The binder covers a patch of a bacterial DUF5615 domain-containing protein made up of a helix, the loop that follows it and the end of the chain. This surface mixes acidic side chains with two phenylalanines and exposed backbone groups, and the binder, a 74-residue miniprotein, lays two helices against it.

Target sequence: MAIQYLLDEHLSPTYRSQLVRRNPELVVRIIGDLDVPPKGTSDPEILIWCETNGFILVTNNRKSMPRHLADHLASGRHIPGIFTIDANQSIGQTVEELIFIVEASFEDEYQDRIEYLPLSQ

Starting binder sequence: QRKISKKEQKIVRAQIKIVEAIHAVLKAQLMPLFHKPESKLSKKQKIKKKILFAQHLIVKAERKYLMDQLKASQ

In silico complex, binder last:
């Protein structure tokens, strides 16, 4: 299964348009889209949706997301991964890194992990 | 596909670790070439990028093959 991204509701929709322009085969969903969790859905529920549907969550929430992941795993659940973006990076730099990850990673490389972008730090 | 012994499984697991290490090296070499616009790459860099990406795909396929051997033995 190829890497797929679910974008947090707080991220600019420009992230999706630039990602898809760079890689038209990439599946990108945004919280609040049809057939995706609606805006305001709790983080634990979003993690379950990502597990069920095979999505890596992309979010700006570095504060509480590590605890939500820990609780999710303790319940015997899994997830393809979680990326937290750096507010100090431009959208373009973040898009470049997300595309590189899709192109150059094993599909399961980030399973059950939370990563703090950029990975090159 | 033949089931493999516990001794052979240990060898396959070591091979997977080696393949993952090779992949990490290829990925690190590929990253700076991937983030440059094609117009800014020299002829040598364009060739190197193509070779590294091809090698990366071969390593991904080898890892999948090895993982499938373990799965068939479980």
């Amino acid at each position: 299964m190829a890497i797929q991204y679910l974008l947090d509701e707080h991220l600019s929709p420009t992230y999706r348009s630039q990602l898809v322009r760079r890689n038209p085969e990439l599946v990108v969903r945004i919280i609040g889209d049809l057939d995706v969790p609606p805006k305001g859905t709790s983080d634990p529920e979003i993690l379950i949706w990502c597990e069920t549907n095979g999505f890596i969550l992309v979010t700006n929430n570095r504060k509480s997301m590590p605890r939500h992941l820990a609780d999710h795993l303790a319940s015997g659940r899994h997830i393809p991964g979680i990326f937290t973006i750096d507010a100090n990076q431009s959208i373009g730099q973040t898009v470049e890194e997300l595309i590189f990850i899709v192109e150059a990673s094993f599909e399961d490389e980030y399973q059950d992990r939370i990563e703090y972008l950029p990975l090159s730090q | 596909q033949r089931k493999i012994s516990k001794k052979e499984q240990k060898i396959v697991r070591a091979q997977i670790k080696i393949v993952e290490a090779i992949h990490a090296v290829l990925k690190a070499q590929l990253m700076p070439l991937f983030h440059k616009p094609e117009s800014k790459l020299s002829k040598k860099q364009k060739i190197k990028k193509k070779i590294l990406f091809a090698q990366h795909l071969i390593v991904k396929a080898e890892r999948k093959y090895l993982m499938d051997q373990l799965k068939a033995s479980q």

All structures and binding effects here are computed predictions, and experiments might show something different. Each round mutates the baseline, meaning the best binder so far, and is judged against it.

## Round 1: p.His23Trp

Compared with the baseline, the binder carrying p.His23Trp shows a predicted loss of affinity. His23, on the binder's first helix, rests against target Phe106 and hydrogen-bonds to the backbone of target Ala104. Tryptophan touches target Ala104, Ser105 and Phe106 and bonds to Glu109 instead, while binder Lys60 loses its bond to the backbone of target Ser105. The larger ring may cost more in backbone bonds than it returns in packing.

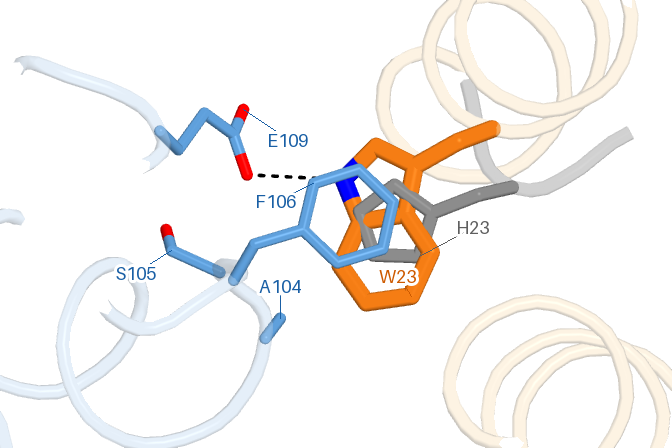
The p.His23Trp site, with the old side chain in gray, the new one in orange and target Ala104, Ser105, Phe106 and Glu109 in blue. Dashes in these pictures mark polar contacts in a single prediction; the description keeps to bonds found in a majority of the models.

## Round 2: p.His23Arg

With p.His23Arg on the binder, predicted affinity roughly matches the baseline. Arginine stays against target Phe106 and trades the Ala104 backbone bond for a salt bridge to target Glu109. The pose shifts, bringing binder Phe34 and His35 new contacts while binder Lys27 loses several. Gains and losses appear to cancel, and His23 stays.

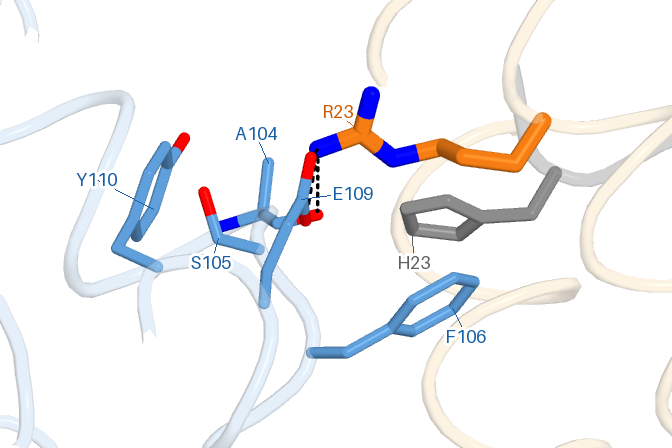
The p.His23Arg site with target Ala104, Ser105, Phe106, Glu109 and Tyr110.

## Round 3: p.Arg63Met

For the p.Arg63Met variant, modelled affinity declines sharply. Arg63, on the binder's second helix, lies against target Phe106 and forms a salt bridge with target Asp108. Methionine preserves the packing but cannot pair with the acid. Binder Glu20, His23 and Lys27 also lose contacts, though new ones form at His23 and Val59. The missing charge pair is a likely cause of the drop.

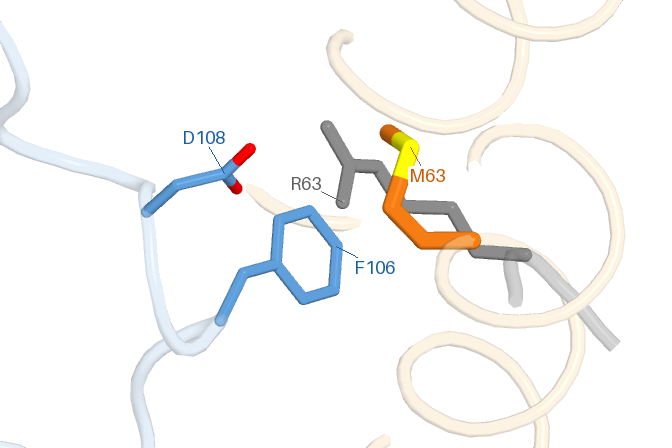
The p.Arg63Met site with target Phe106 and Asp108.

## Round 4: p.His23Val

Relative to the baseline, the binder carrying p.His23Val shows a large loss of predicted affinity. Valine still touches target Phe106, but the bond to the target's Ala104 backbone disappears. Tryptophan and arginine each replace that bond with a polar contact to target Glu109 and fare better than valine, which suggests that this position needs a hydrogen-bonding side chain.

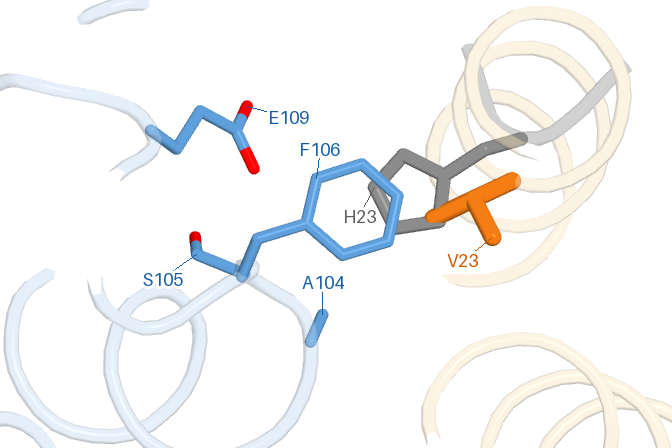
The p.His23Val site with target Ala104, Ser105, Phe106 and Glu109.

## Round 5: p.Phe53Lys

With p.Phe53Lys on the binder, computed affinity is about level with the baseline. Phe53, on the second helix, leans on target Glu103, and lysine turns that contact into a salt bridge, with some rearrangement elsewhere. An exposed charge pair competes with water, so it may only repay the lost packing. The mutation is not kept.

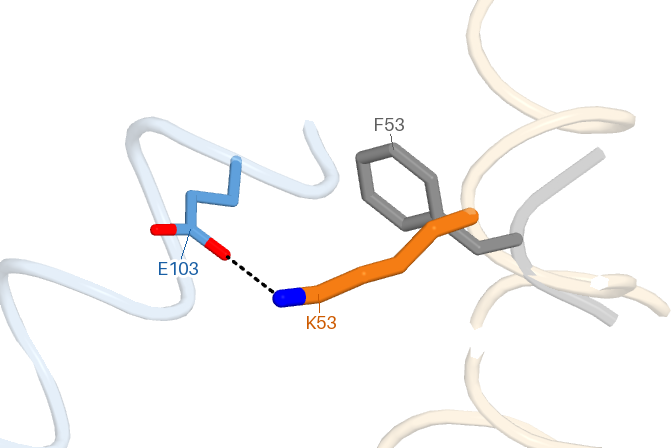
The p.Phe53Lys site with target Glu103.

## Round 6: p.Met31Tyr

For the p.Met31Tyr variant, predicted affinity improves. Met31, on the binder's first helix, contacts target Phe100 and Ser120. Tyrosine keeps Phe100, leaves Ser120, and both touches and hydrogen-bonds to target Glu97. A ring tipped with a hydroxyl plausibly suits this boundary between aromatic and acidic surface. This variant becomes the baseline.

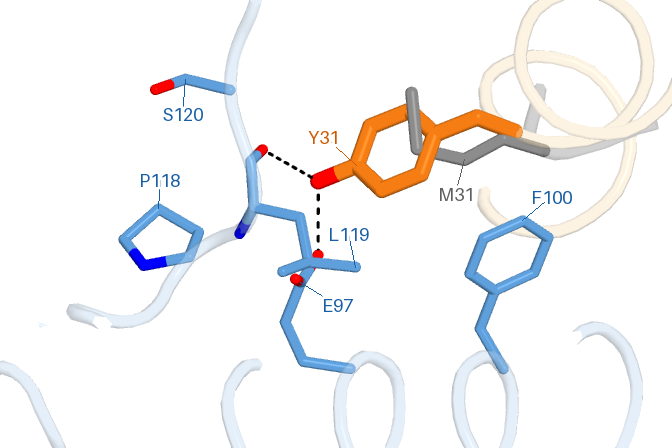
The p.Met31Tyr site with target Glu97, Phe100, Pro118, Leu119 and Ser120.

## Round 7: p.Leu30Tyr/p.Tyr31Leu

Against the new baseline, the binder carrying p.Leu30Tyr/p.Tyr31Leu shows a predicted gain in affinity. Tyrosine at binder position 30 sits on target Phe100, as leucine does before it. Leucine at position 31 gives up target Glu97 and Phe100 for Leu119 and Gln121, at the end of the target chain.

Nearby, binder Phe34 reaches target Glu97 and binder His35 reaches target Pro118, while binder Lys27 exchanges target Phe100, Ala104 and Ser105 for Gln121. Closer engagement of the target's tail may explain the gain, but neither mutation can be credited alone. Both are carried forward.

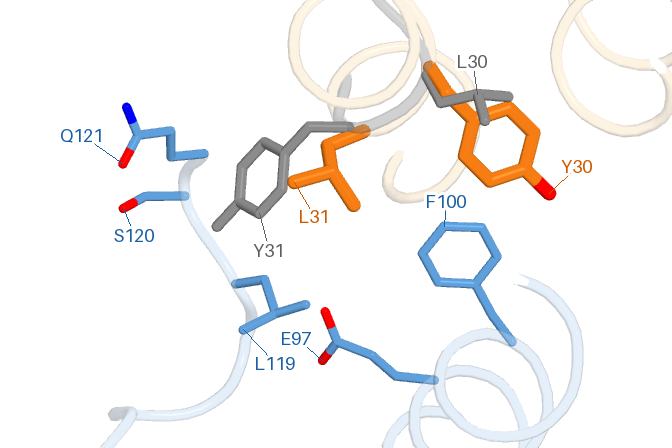
The p.Leu30Tyr/p.Tyr31Leu sites, with the old binder laid onto the new pose, beside target Glu97, Phe100, Leu119 and Gln121.

## Round 8: p.His35Lys/p.Arg63Tyr

With p.His35Lys/p.Arg63Tyr on the binder, modelled affinity falls far below the baseline. His35, on the first helix, touches target Pro118 and bonds to the backbone of target Leu119, whereas lysine only grazes that region. Tyrosine at position 63 keeps target Phe106 and hydrogen-bonds to target Asp108, but the salt bridge is gone. Either change could be responsible, though round 3 makes the loss of arginine a strong suspect.

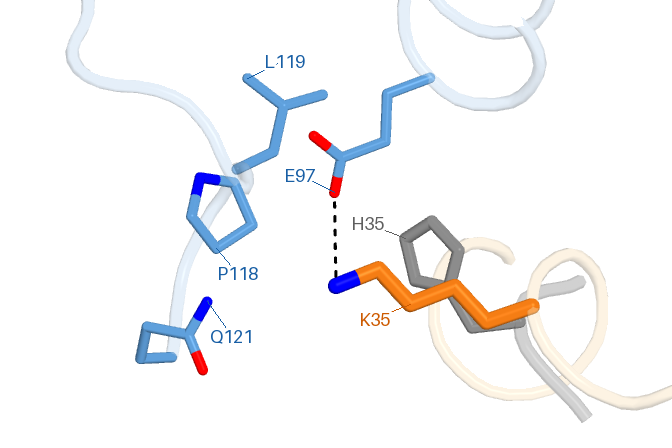
The p.His35Lys site, with the old binder laid onto the new pose, beside target Glu97, Pro118, Leu119 and Gln121.

## Round 9: p.Lys27Tyr/p.Phe53Trp

For the p.Lys27Tyr/p.Phe53Trp variant, predicted affinity declines steeply. In the baseline, binder Lys27 reaches from the first helix to form a salt bridge with target Glu109 and hydrogen bonds with target Tyr110 and the Gln121 backbone. Binder Phe53 lies against target Phe100 and Glu103. The variant cannot be placed reliably on the target, so its contacts are unknown, and lost charge or added bulk remain only possible causes.

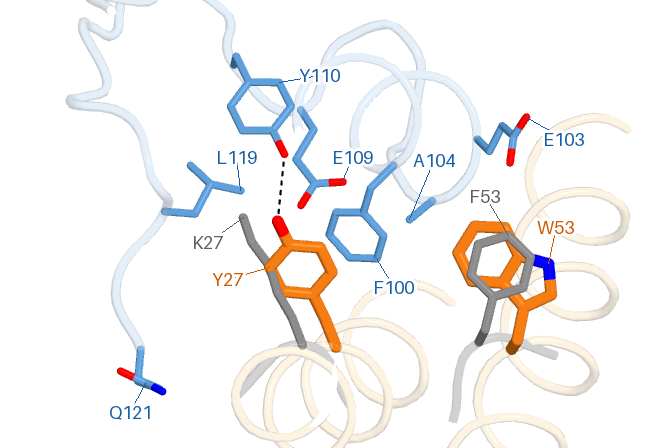
The p.Lys27Tyr/p.Phe53Trp sites with target Phe100, Glu103, Glu109, Tyr110 and Gln121.

## Round 10: p.Arg63Ile

Compared with the baseline, the binder carrying p.Arg63Ile shows a large predicted loss of affinity. Isoleucine retains contact with target Phe106 but offers nothing to target Asp108, and a new salt bridge between binder Lys71 and target Glu107 does not compensate. As with methionine, hydrophobic contact alone seems insufficient here.

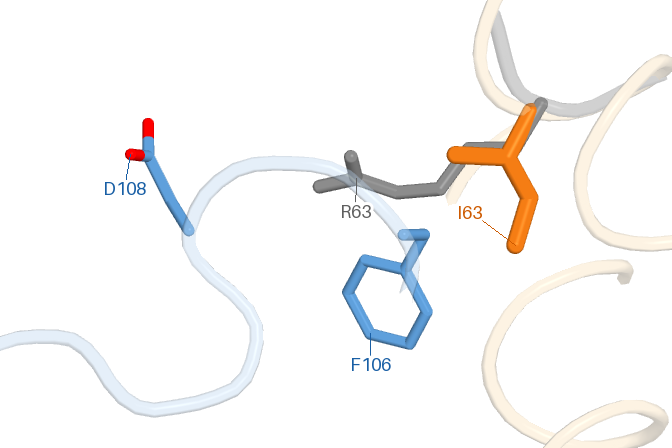
The p.Arg63Ile site with target Phe106 and Asp108.

## Round 11: p.Lys27Gly/p.Arg63Met

With p.Lys27Gly/p.Arg63Met on the binder, computed affinity is greatly decreased relative to the baseline. Glycine makes no lasting contact, so the links to target Glu109, Tyr110 and Gln121 vanish. Methionine again keeps target Phe106 and forfeits Asp108. Since p.Arg63Met is very costly by itself in round 3, the share due to losing Lys27 is uncertain.

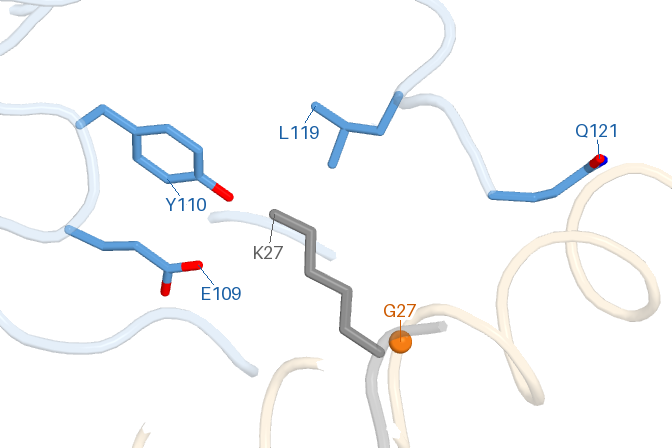
The p.Lys27Gly site with target Glu109, Tyr110, Leu119 and Gln121.

## Round 12: p.Phe53Ile

For the p.Phe53Ile variant, expected affinity declines. Phenylalanine spans target Phe100 and Glu103, while isoleucine reaches only Phe100. Binder Leu57 picks up Glu103, but binder Phe34 loses Phe100, and binder His23 switches its hydrogen bond from target Ala104 to Glu109. Together with the tolerated lysine on an earlier baseline, this suggests that position 53 benefits from reaching Glu103.

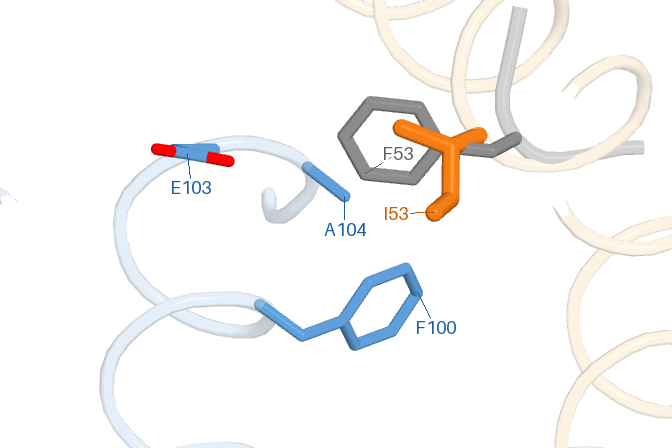
The p.Phe53Ile site with target Phe100, Glu103 and Ala104.

## Round 13: p.Leu57Phe

Relative to the baseline, the binder carrying p.Leu57Phe shows a loss of modelled affinity. Leu57, on the second helix, only brushes target Glu103 and Ala104, and phenylalanine makes fuller contact with Glu103. The contacts do not explain the decline, a reminder that touching more of the target need not help.

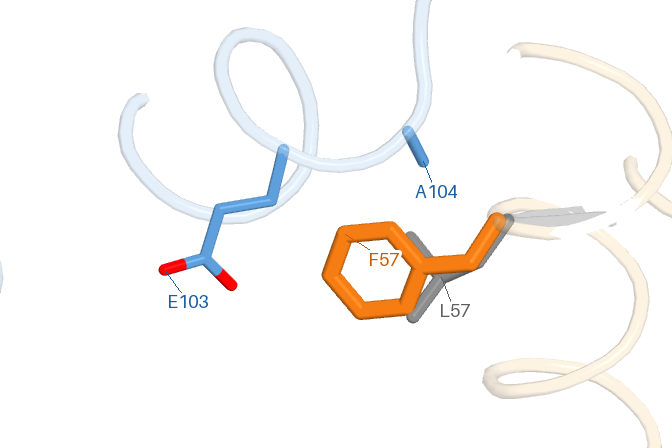
The p.Leu57Phe site with target Glu103 and Ala104.

## Round 14: p.Glu20Ile

With p.Glu20Ile on the binder, predicted affinity drops below the baseline. Both side chains rest on target Phe106 from the first helix, and the only contact lost is between binder Lys27 and target Gln121. The local contacts give no clear reason for the result.

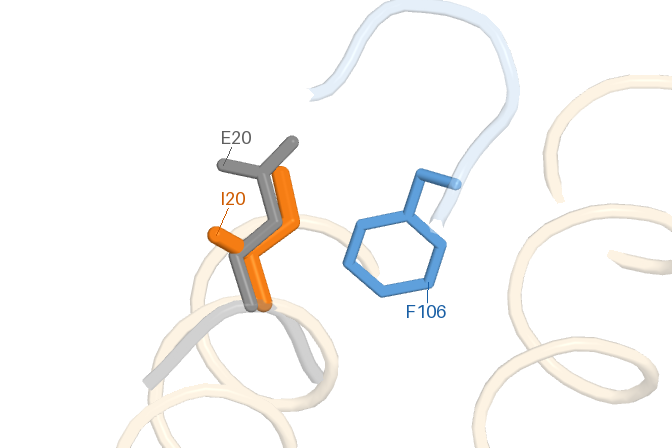
The p.Glu20Ile site with target Phe106.

## Round 15: p.Val59Leu

For the p.Val59Leu variant, computed affinity holds about steady. Val59, on the second helix, contacts target Phe106. Leucine only skims that ring, while binder Lys60 comes into contact with it, perhaps making up the difference. Valine is retained.

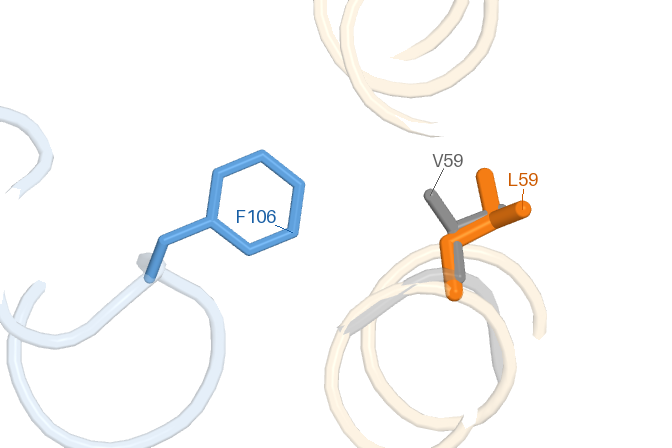
The p.Val59Leu site with target Phe106.

## Round 16: p.His56Ile

Compared with the baseline, the binder carrying p.His56Ile shows a predicted gain in affinity. In the starting design, His56 on the second helix hydrogen-bonds to the target backbone, but in this baseline it simply rests on target Phe100 and Ala104. Isoleucine keeps Ala104, and binder Leu31 gains contact with Phe100. A nonpolar side chain probably suits the alanine methyl group better than a polar ring with no bonding partner on the target. The mutation is kept.

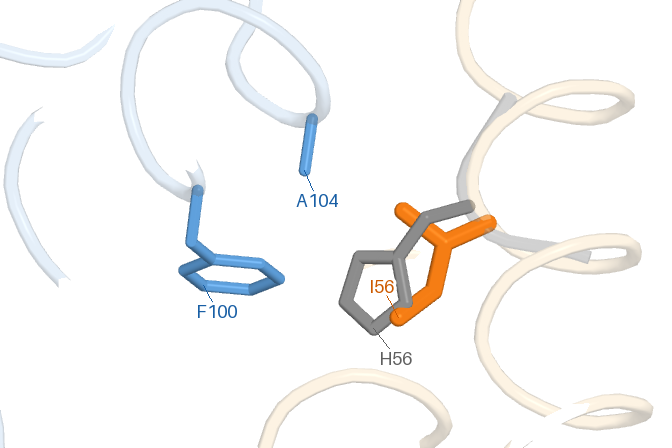
The p.His56Ile site with target Phe100 and Ala104.

## The resulting design

The best design overall is that of round 16. It differs from the start by p.Leu30Tyr/p.Met31Leu/p.His56Ile, is predicted to bind far better, and has a confidently modelled interface.

Final binder sequence: QRKISKKEQKIVRAQIKIVEAIHAVLKAQYLPLFHKPESKLSKKQKIKKKILFAQILIVKAERKYLMDQLKASQ

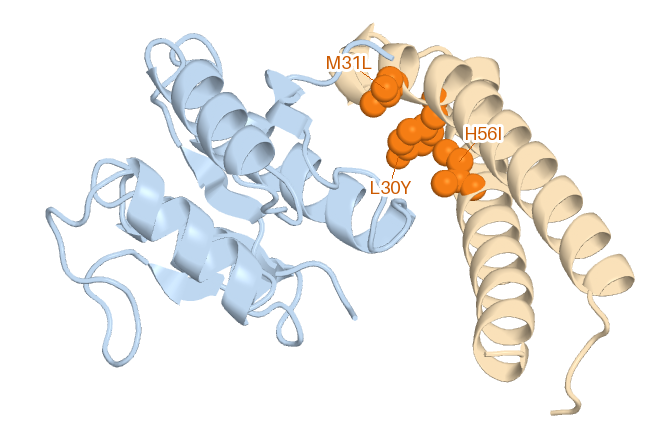
The whole final complex, with the target in pale blue, the binder in pale orange and side chains that differ from the start as orange spheres.

## What this target wants from a binder

The predictions favor aromatic and aliphatic side chains around target Phe100 and Ala104. Binder Tyr30, Leu31, Phe34 and Phe53 gather on the phenylalanine, and Ile56 covers the alanine. Binder Leu31 and His35 also engage the target's tail, through packing and a backbone hydrogen bond respectively.

Along the target's acidic loop, they favor positive charges and hydrogen-bond donors. The clearest case is binder Arg63, which both lies on target Phe106 and pairs with Asp108. Binder position 23 does best with histidine or arginine. Binder Lys27 links target Glu109 and Tyr110, and binder Lys60 bonds to the target backbone, although Lys27 is mutated only in combination and Lys60 is untested.

The changes to avoid are those that remove the charge at binder position 63 or the hydrogen bonding at 23. The predictions also disfavor tryptophan at 23, phenylalanine at 57 and isoleucine at 20 or 53, so bulk and hydrophobicity appear to pay only where the facing surface suits them.